# Reading a minibinder interface on Borrelia single-stranded DNA-binding protein

The binder covers a surface of β-strands and neighbouring loops on the single-stranded DNA-binding protein of Borrelia. Aromatic and aliphatic side chains lie there among polar and charged ones. The binder is an 80-residue helical minibinder that reaches this surface with helices 1, 2 and 3.

Target sequence: MIFKEWKSDVGFMMMGVLMSDINNITLSGRLVRDSLLFYSSTNLAILNFSIANNIKVKRKGEWRDNAQFFNCVLFGKLAETLIHFLSKGKQVVVHGSMRHEYYKDKHSGVDKIKSIIFVDQLRLFDSDSKHYNPKVDIPIPVPACEFNEDIPF

Starting binder sequence: DSEEERRAEALRLQFLITFALQDNGVEITQEIANLAESAAILIVENGRYDYYSEIITLIEGGYPDEGMEFMREVIAELGQ

Backbone model:
């Protein structure tokens, strides 16, 4: 029996020490305003947009909206293409990572955070520009006969 | 690396400033985006996150013009 697998155990342990945590987010929503394209000082194309993620939850037999808003940025050649498609009301799916920036409100002294999604993938929906439509598909992994009103997204 | 991390952090601050301005009625032009970038780079390079806090507090407090003027002051002070 060769000890090659035994030698690689040390390599796996060192690799495990170097691994970072997972930071992935996937959301659907619609643009709350037209996207904005601009360029950094190094000529990197930057696309800013914000989405409203609205889910319906059932509470006491009635459906209610639960809306949240997310600021998104996207870079490079894809940004230059997407500016032509990302207008107010457009439905998208974004995939990327979420980052928080902490700051202290100077007037109140209260610690606050601001968040950005760094988008690495985006999918356009071909729906009307009206709003997030329930006809747009529902997340497949819903297990119960009703949505859990204690676990909002 | 430290330099790459500082650049990434400066971009994050730039974006947050830009979104705050937009939410408070400012139309973002390339000139305003450049202003935010320049201020953010200098803030990160000099570790002056108290200046970032002042910028955001002014903008979100309903004083976006004063926030932009403060960014110009930051650039003048730290850009020497």
């Amino acid at each position: 029996m060769i000890f090659k697998e035994w030698k690689s155990d040390v390599g796996f342990m060192m690799m495990g020490v170097l691994m970072s945590d997972i930071n992935n987010i996937t959301l659907s929503g619609r643009l709350v305003r037209d996207s904005l394209l601009f360029y950094s000082s190094t000529n990197l194309a930057i696309l800013n947009f914000s989405i409203a993620n609205n889910i319906k939850v059932k509470r006491k037999g009635e459906w209610r909206d639960n809306a949240q808003f997310f600021n998104c940025v996207l870079f490079g050649k894809l940004a230059e293409t997407l500016i032509h498609f990302l207008s107010k009301g457009k439905q998208v799916v974004v995939h990327g990572s979420m980052r928080h920036e902490y700051y202290k409100d100077k007037h109140s002294g209260v610690d606050k955070i601001k968040s950005i999604i760094f988008v690495d993938q985006l999918r356009l929906f071909d729906s009307d520009s009206k709003h997030y439509n329930p006809k747009v598909d529902i997340p497949i992994p819903v297990p119960a006969c009703e949505f859990n009103e204690d676990i909002p997204f | 690396d430290s330099e790459e991390e500082r650049r990434a952090e400066a971009l994050r601050l730039q974006f947050l400033i830009t979104f705050a301005l937009q939410d408070n009625g400012v139309e973002i032009t390339q000139e305003i985006a450049n202003l935010a970038e320049s201020a953010a780079i200098l803030i990160v390079e000099n570790g002056r996150y108290d200046y970032y806090s002042e910028i955001i507090t002014l903008i979100e407090g309903g004083y976006p013009d004063e926030g932009m003027e403060f960014m110009r002051e930051v650039i003048a002070e730290l850009g020497q």

All structures and effects on binding described here come from computation, not measurement. Each design makes one substitution in the binder and is compared with the working design, meaning the best so far, initially the starting sequence.

## 1. Gln30 to Ile

Changing Gln30 to Ile ranks far lower than the working design. From helix 2, glutamine hydrogen-bonds to the backbone of target Tyr39. Isoleucine has no polar group to do this, which may be why the variant cannot be placed reliably on the target.

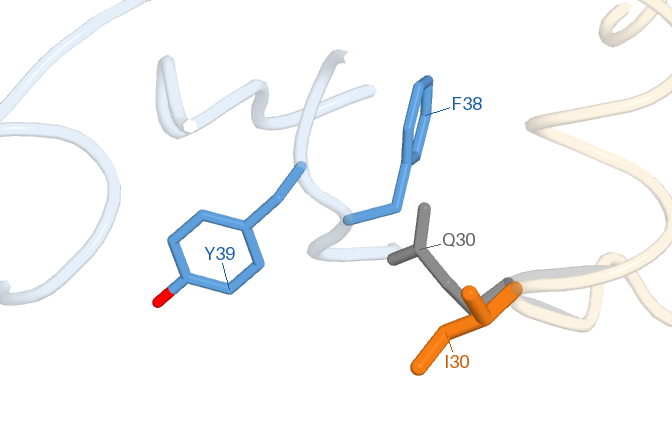
Gln30 to Ile, overlaid on the earlier pose near target Phe38 and Tyr39, with the old side chain gray, the new one orange and target residues blue. Only one of the repeated predictions is pictured each time, with dashes for its possible hydrogen bonds; a bond that most other predictions lack is treated as absent in the text.

## 2. Glu37 to Ser

Predicted affinity falls sharply with Glu37 to Ser. This helix 2 glutamate rests against target Ser40 and Ser41, hydrogen-bonding to the side chain and backbone of the latter. The variant has no dependable pose; serine is polar, but probably too short to reach these partners.

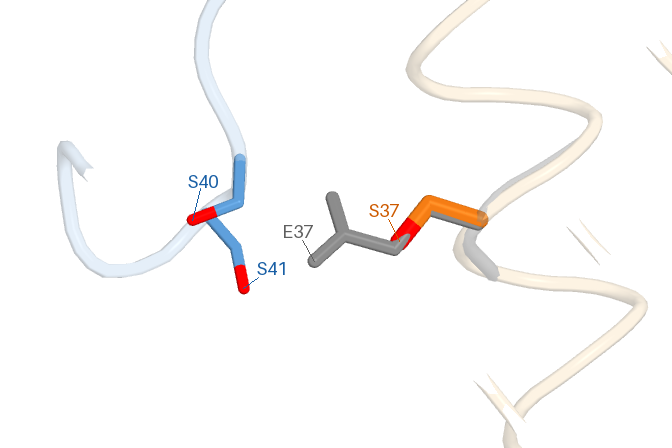
Glu37 to Ser, overlaid on the earlier pose beside target Ser40 and Ser41.

## 3. Asp23 to Ile

Asp23 to Ile scores far below the working design. The aspartate, in helix 1, forms a salt bridge with target Arg33. Isoleucine cannot pair with that positive charge, a likely reason the binder's placement becomes uncertain.

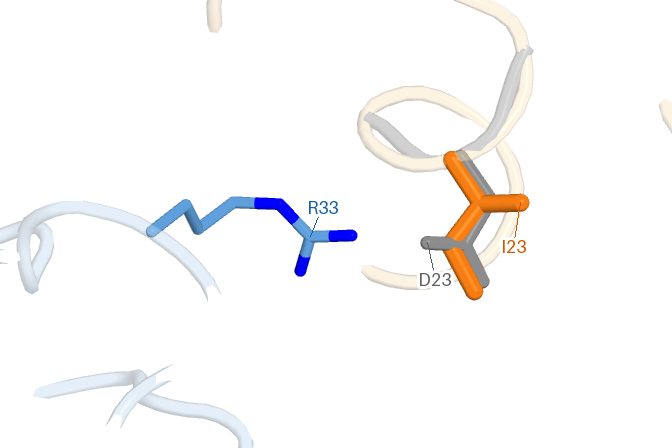
Asp23 to Ile, overlaid on the earlier pose beside target Arg33.

## 4. Leu11 to Ser

With Leu11 to Ser, the design ranks lower. Leucine only grazes target Ile46, so its direct contact hardly explains why the variant lacks a well-defined pose. Serine favors helices less than leucine does and may unsettle helix 1.

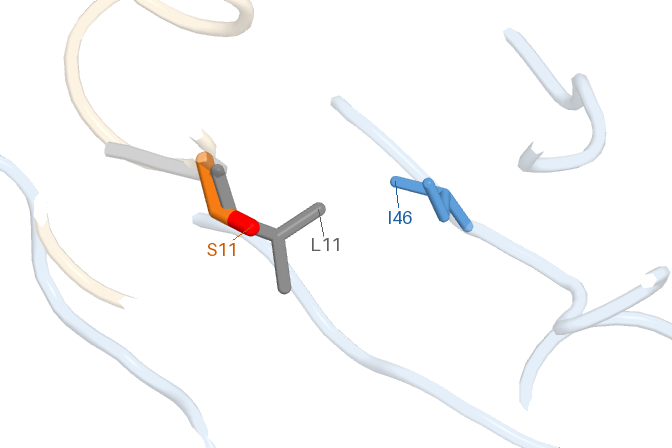
Leu11 to Ser, near target Ile46.

## 5. Gln30 to His

Gln30 to His brings a large fall in predicted affinity, and no trustworthy pose emerges. Histidine can form hydrogen bonds, but its rigid ring presumably cannot meet the backbone of target Tyr39 as the flexible glutamine does. Polarity alone seems insufficient here.

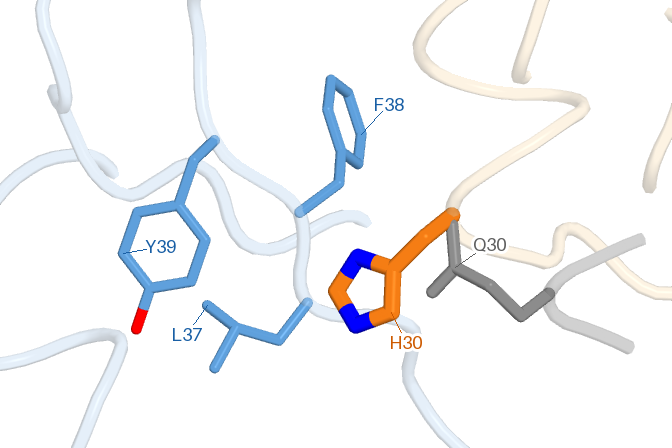
Gln30 to His, with target Leu37, Phe38 and Tyr39.

## 6. Leu16 to Trp

Leu16 to Trp ranks about level with the working design. The larger ring on helix 1 keeps leucine's contacts with target Glu101, Lys114 and Ile116 and adds Ser115, while binder Ile56 loses touch with target Lys114. Gain and loss may cancel, and leucine stays.

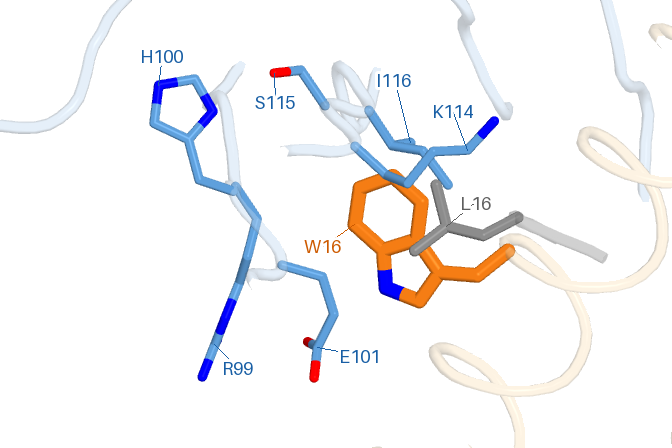
Leu16 to Trp, among target residues including Glu101, Lys114, Ser115 and Ile116.

## 7. Leu13 to Val

Predicted affinity barely moves with Leu13 to Val, which is not kept. Leucine lies against target Glu101, whereas the shorter valine makes no lasting contact. This meeting of a helix 1 hydrocarbon with a charged residue apparently contributes little.

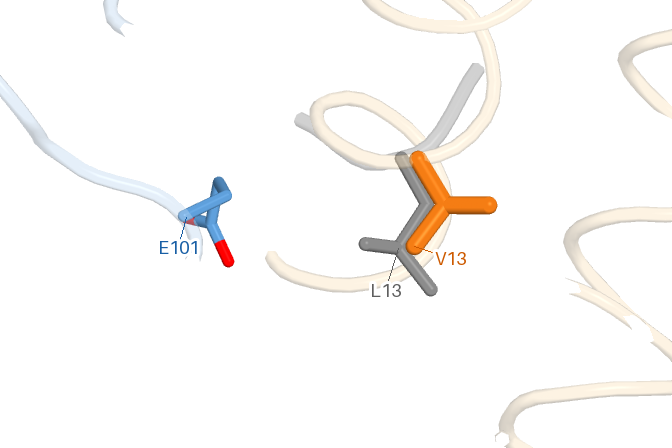
Leu13 to Val, beside target Glu101.

## 8. Glu54 to Gln

The design carrying Glu54 to Gln ranks far lower. In helix 3, glutamate leans on target Lys106 and forms a salt bridge with it; with glutamine, the binding mode is unresolved. The side chains are nearly the same shape, which points to the lost charge.

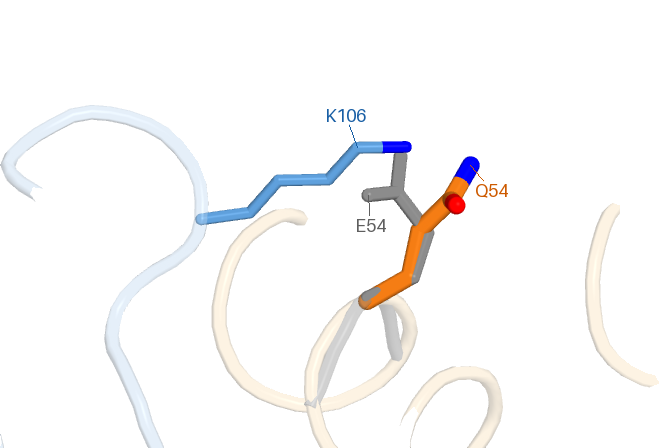
Glu54 to Gln, overlaid on the earlier pose beside target Lys106.

## 9. Thr18 to Val

Predicted affinity rises sharply with Thr18 to Val, and this becomes the working design. Threonine, in helix 1, only brushes target Asn48. Valine exchanges the hydroxyl for a methyl group and packs against target Phe38, plausibly a better match for that nonpolar ring.

Elsewhere, binder Phe15 gains a backbone hydrogen bond with target Asn48. Like-charge approaches disappear between binder Glu9 and target Glu101 and between binder Arg12 and target Arg99, although Arg12 also leaves target Phe118. Some of the benefit may come from this resettling of the helix.

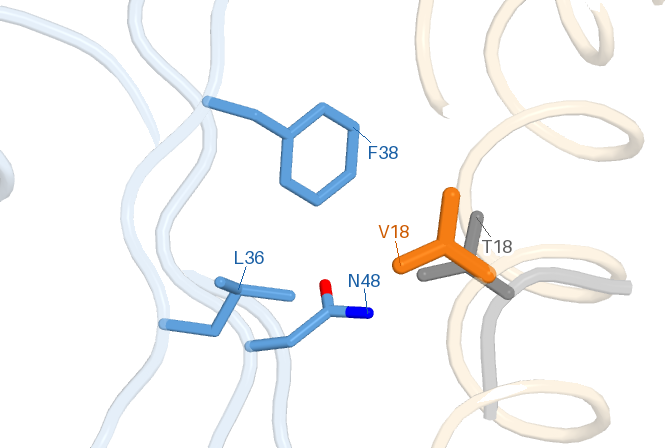
Thr18 to Val, with target Leu36, Phe38 and Asn48.

## 10. Tyr63 to Arg

Tyr63 to Arg scores on a par with the new working design and is not adopted. Neither side chain engages the target steadily from this binder loop, consistent with a large chemical change having little effect.

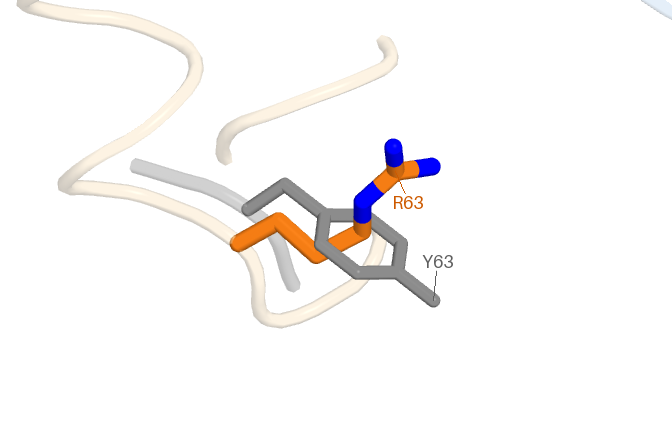
Tyr63 to Arg, with no target residue close enough to draw.

## 11. Asn34 to Phe

Asn34 to Phe ranks lower. The helix 2 asparagine makes only glancing contact with target Tyr39, while phenylalanine settles against target Ser41. A bulky nonpolar ring may be a poor neighbour for this small polar residue, which is also the hydrogen-bond partner of binder Glu37.

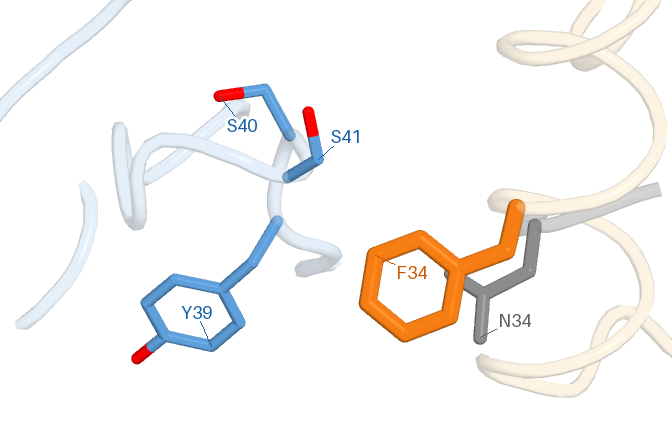
Asn34 to Phe, beside target Tyr39, Ser40 and Ser41.

## 12. Glu37 to His

Changing Glu37 to His puts the design far below the working one, with no reliable placement. Histidine is larger than the serine tried earlier, yet it too appears unable to replace glutamate's hydrogen bonds to target Ser41. Both reach and the carboxylate itself probably matter.

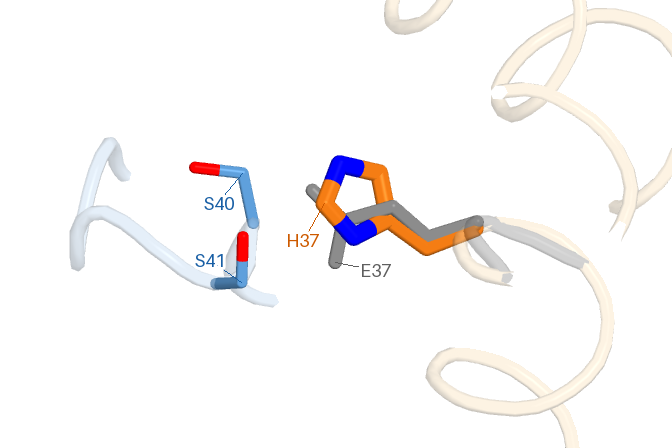
Glu37 to His, overlaid on the earlier pose near target Ser40 and Ser41.

## 13. Gln22 to Val

Predicted affinity falls steeply with Gln22 to Val. In the working design, this helix 1 glutamine hydrogen-bonds to target Arg33 and lies against both it and target Leu36. Short, nonpolar valine cannot supply that bond, which may account for the variant's uncertain pose.

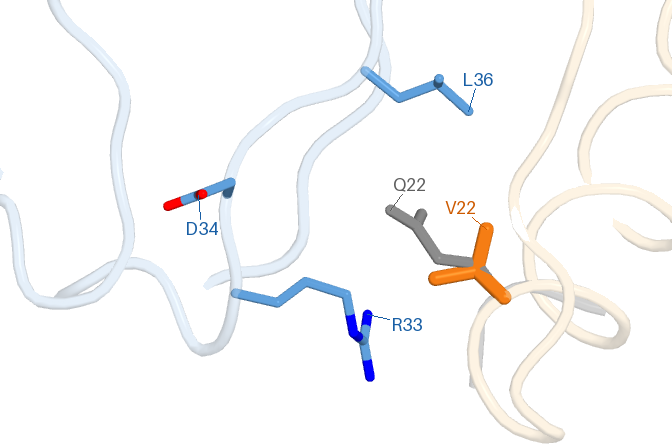
Gln22 to Val, with target Arg33, Asp34 and Leu36.

## 14. Glu54 to Gln, with Val18 present

Repeated in the current working design, Glu54 to Gln again ranks far lower. This time glutamate and glutamine both simply rest against target Lys106, so the contacts do not explain the drop. Longer-range attraction between glutamate and the lysine would fit both results.

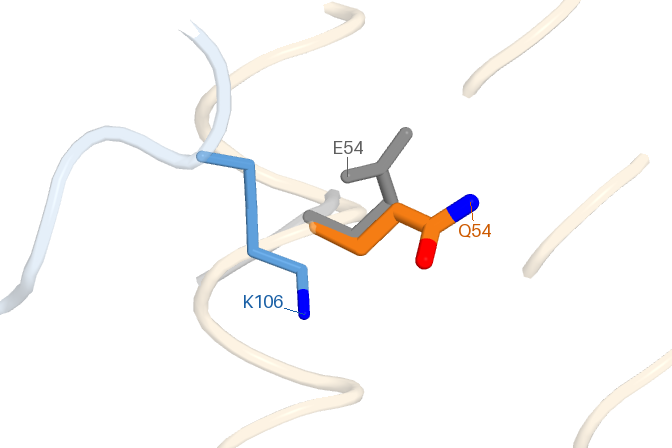
Glu54 to Gln, next to target Lys106.

## 15. Gln30 to Leu

Gln30 to Leu scores far below the working design and yields no convincing pose. Glutamine here packs against target Tyr39 as well as bonding to its backbone, and leucine could offer only the packing. Taken with isoleucine and histidine, this suggests a specific need for the amide.

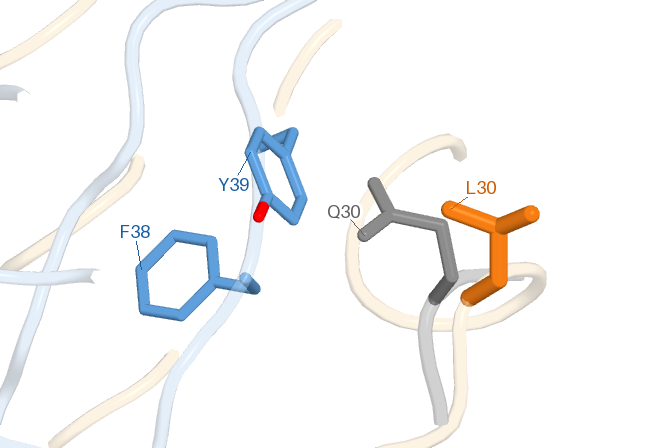
Gln30 to Leu, overlaid on the earlier pose near target Phe38 and Tyr39.

## 16. Phe15 to Ile

Phe15 to Ile ranks higher and joins Val18 in the working design. From helix 1, phenylalanine covers target Val73, Phe75, Ile116 and Phe118. Isoleucine keeps all but Phe118 and adds target Ile46, though the backbone hydrogen bond with target Asn48 is no longer seen.

Neighbours shift too. Binder Arg12 regains target Phe118 and binder Leu13 meets target Glu101, but binder Glu9 again nears that like charge. Binder Leu11 and Phe19 lose target Ile46 and Ile116, respectively. The smaller side chain may fit this hydrophobic patch better, although such mixed changes identify no single cause.

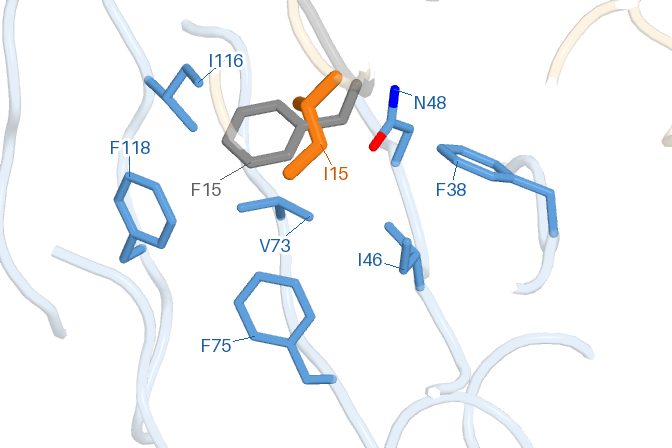
Phe15 to Ile, among target residues including Ile46, Val73, Phe75, Ile116 and Phe118.

## 17. Glu4 to Arg

Predicted affinity is essentially unchanged by Glu4 to Arg, so glutamate remains. Early in helix 1, it has no stable target partner, and arginine merely skims target Ile151. Binder Ser53 also loses contact with target Tyr103, at no evident net cost.

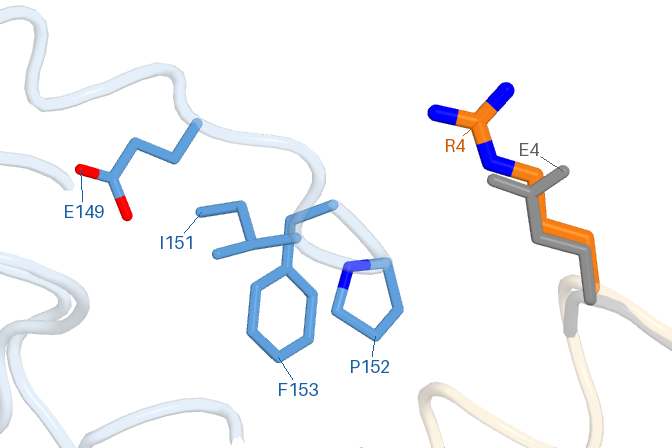
Glu4 to Arg, near target Glu149, Ile151, Pro152 and Phe153.

## 18. Val18 to Ile

Val18 to Ile ranks about even with the working design, which keeps valine. Both side chains sit against target Phe38, but with isoleucine binder Gln14 loses its contact with that ring. The extra carbon seems tolerated without adding anything.

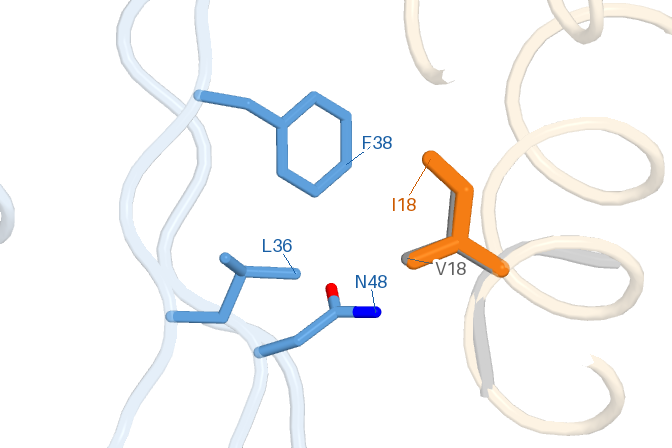
Val18 to Ile, with target Leu36, Phe38 and Asn48.

## What this target wants from a binder

The best overall is design 16, which carries Thr18 to Val and Phe15 to Ile. It ranks far higher than the start, and its interface is predicted with confidence.

Final binder sequence: DSEEERRAEALRLQILIVFALQDNGVEITQEIANLAESAAILIVENGRYDYYSEIITLIEGGYPDEGMEFMREVIAELGQ

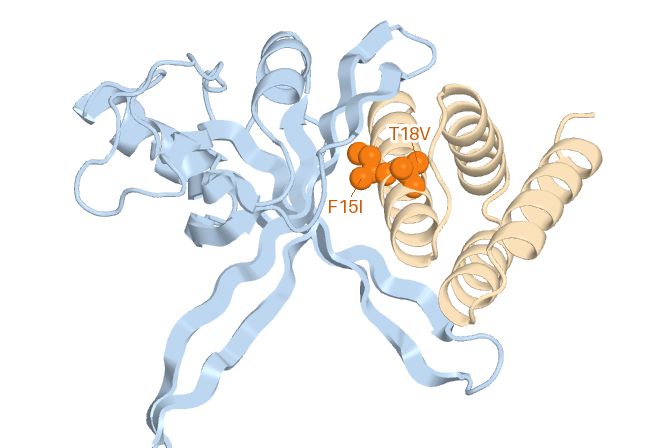
The whole final complex, with the target pale blue, the binder pale orange and the substituted binder side chains Ile15 and Val18 as orange spheres.

The predictions favor branched, nonpolar side chains where helix 1 crosses the target's hydrophobic strand residues. At binder position 15, isoleucine is preferred to phenylalanine against target Ile46, Val73, Phe75 and Ile116. At position 18, valine or isoleucine suits target Phe38 better than threonine.

Around this centre, they favor specific polar partners: binder Gln22 and Asp23 for target Arg33, binder Gln30 for the backbone of target Tyr39, binder Glu37 for target Ser41, and negatively charged binder Glu54 near target Lys106. Every replacement tried at these positions, even a polar one, sharply lowers predicted affinity.

The predictions also argue against serine at binder position 11 and phenylalanine at 34, while the substitutions tried at 4, 13, 16 and 63 make little difference. The favored binder is hydrophobic where the target is hydrophobic, and keeps the reach, hydrogen-bonding groups and charges of the surrounding polar residues.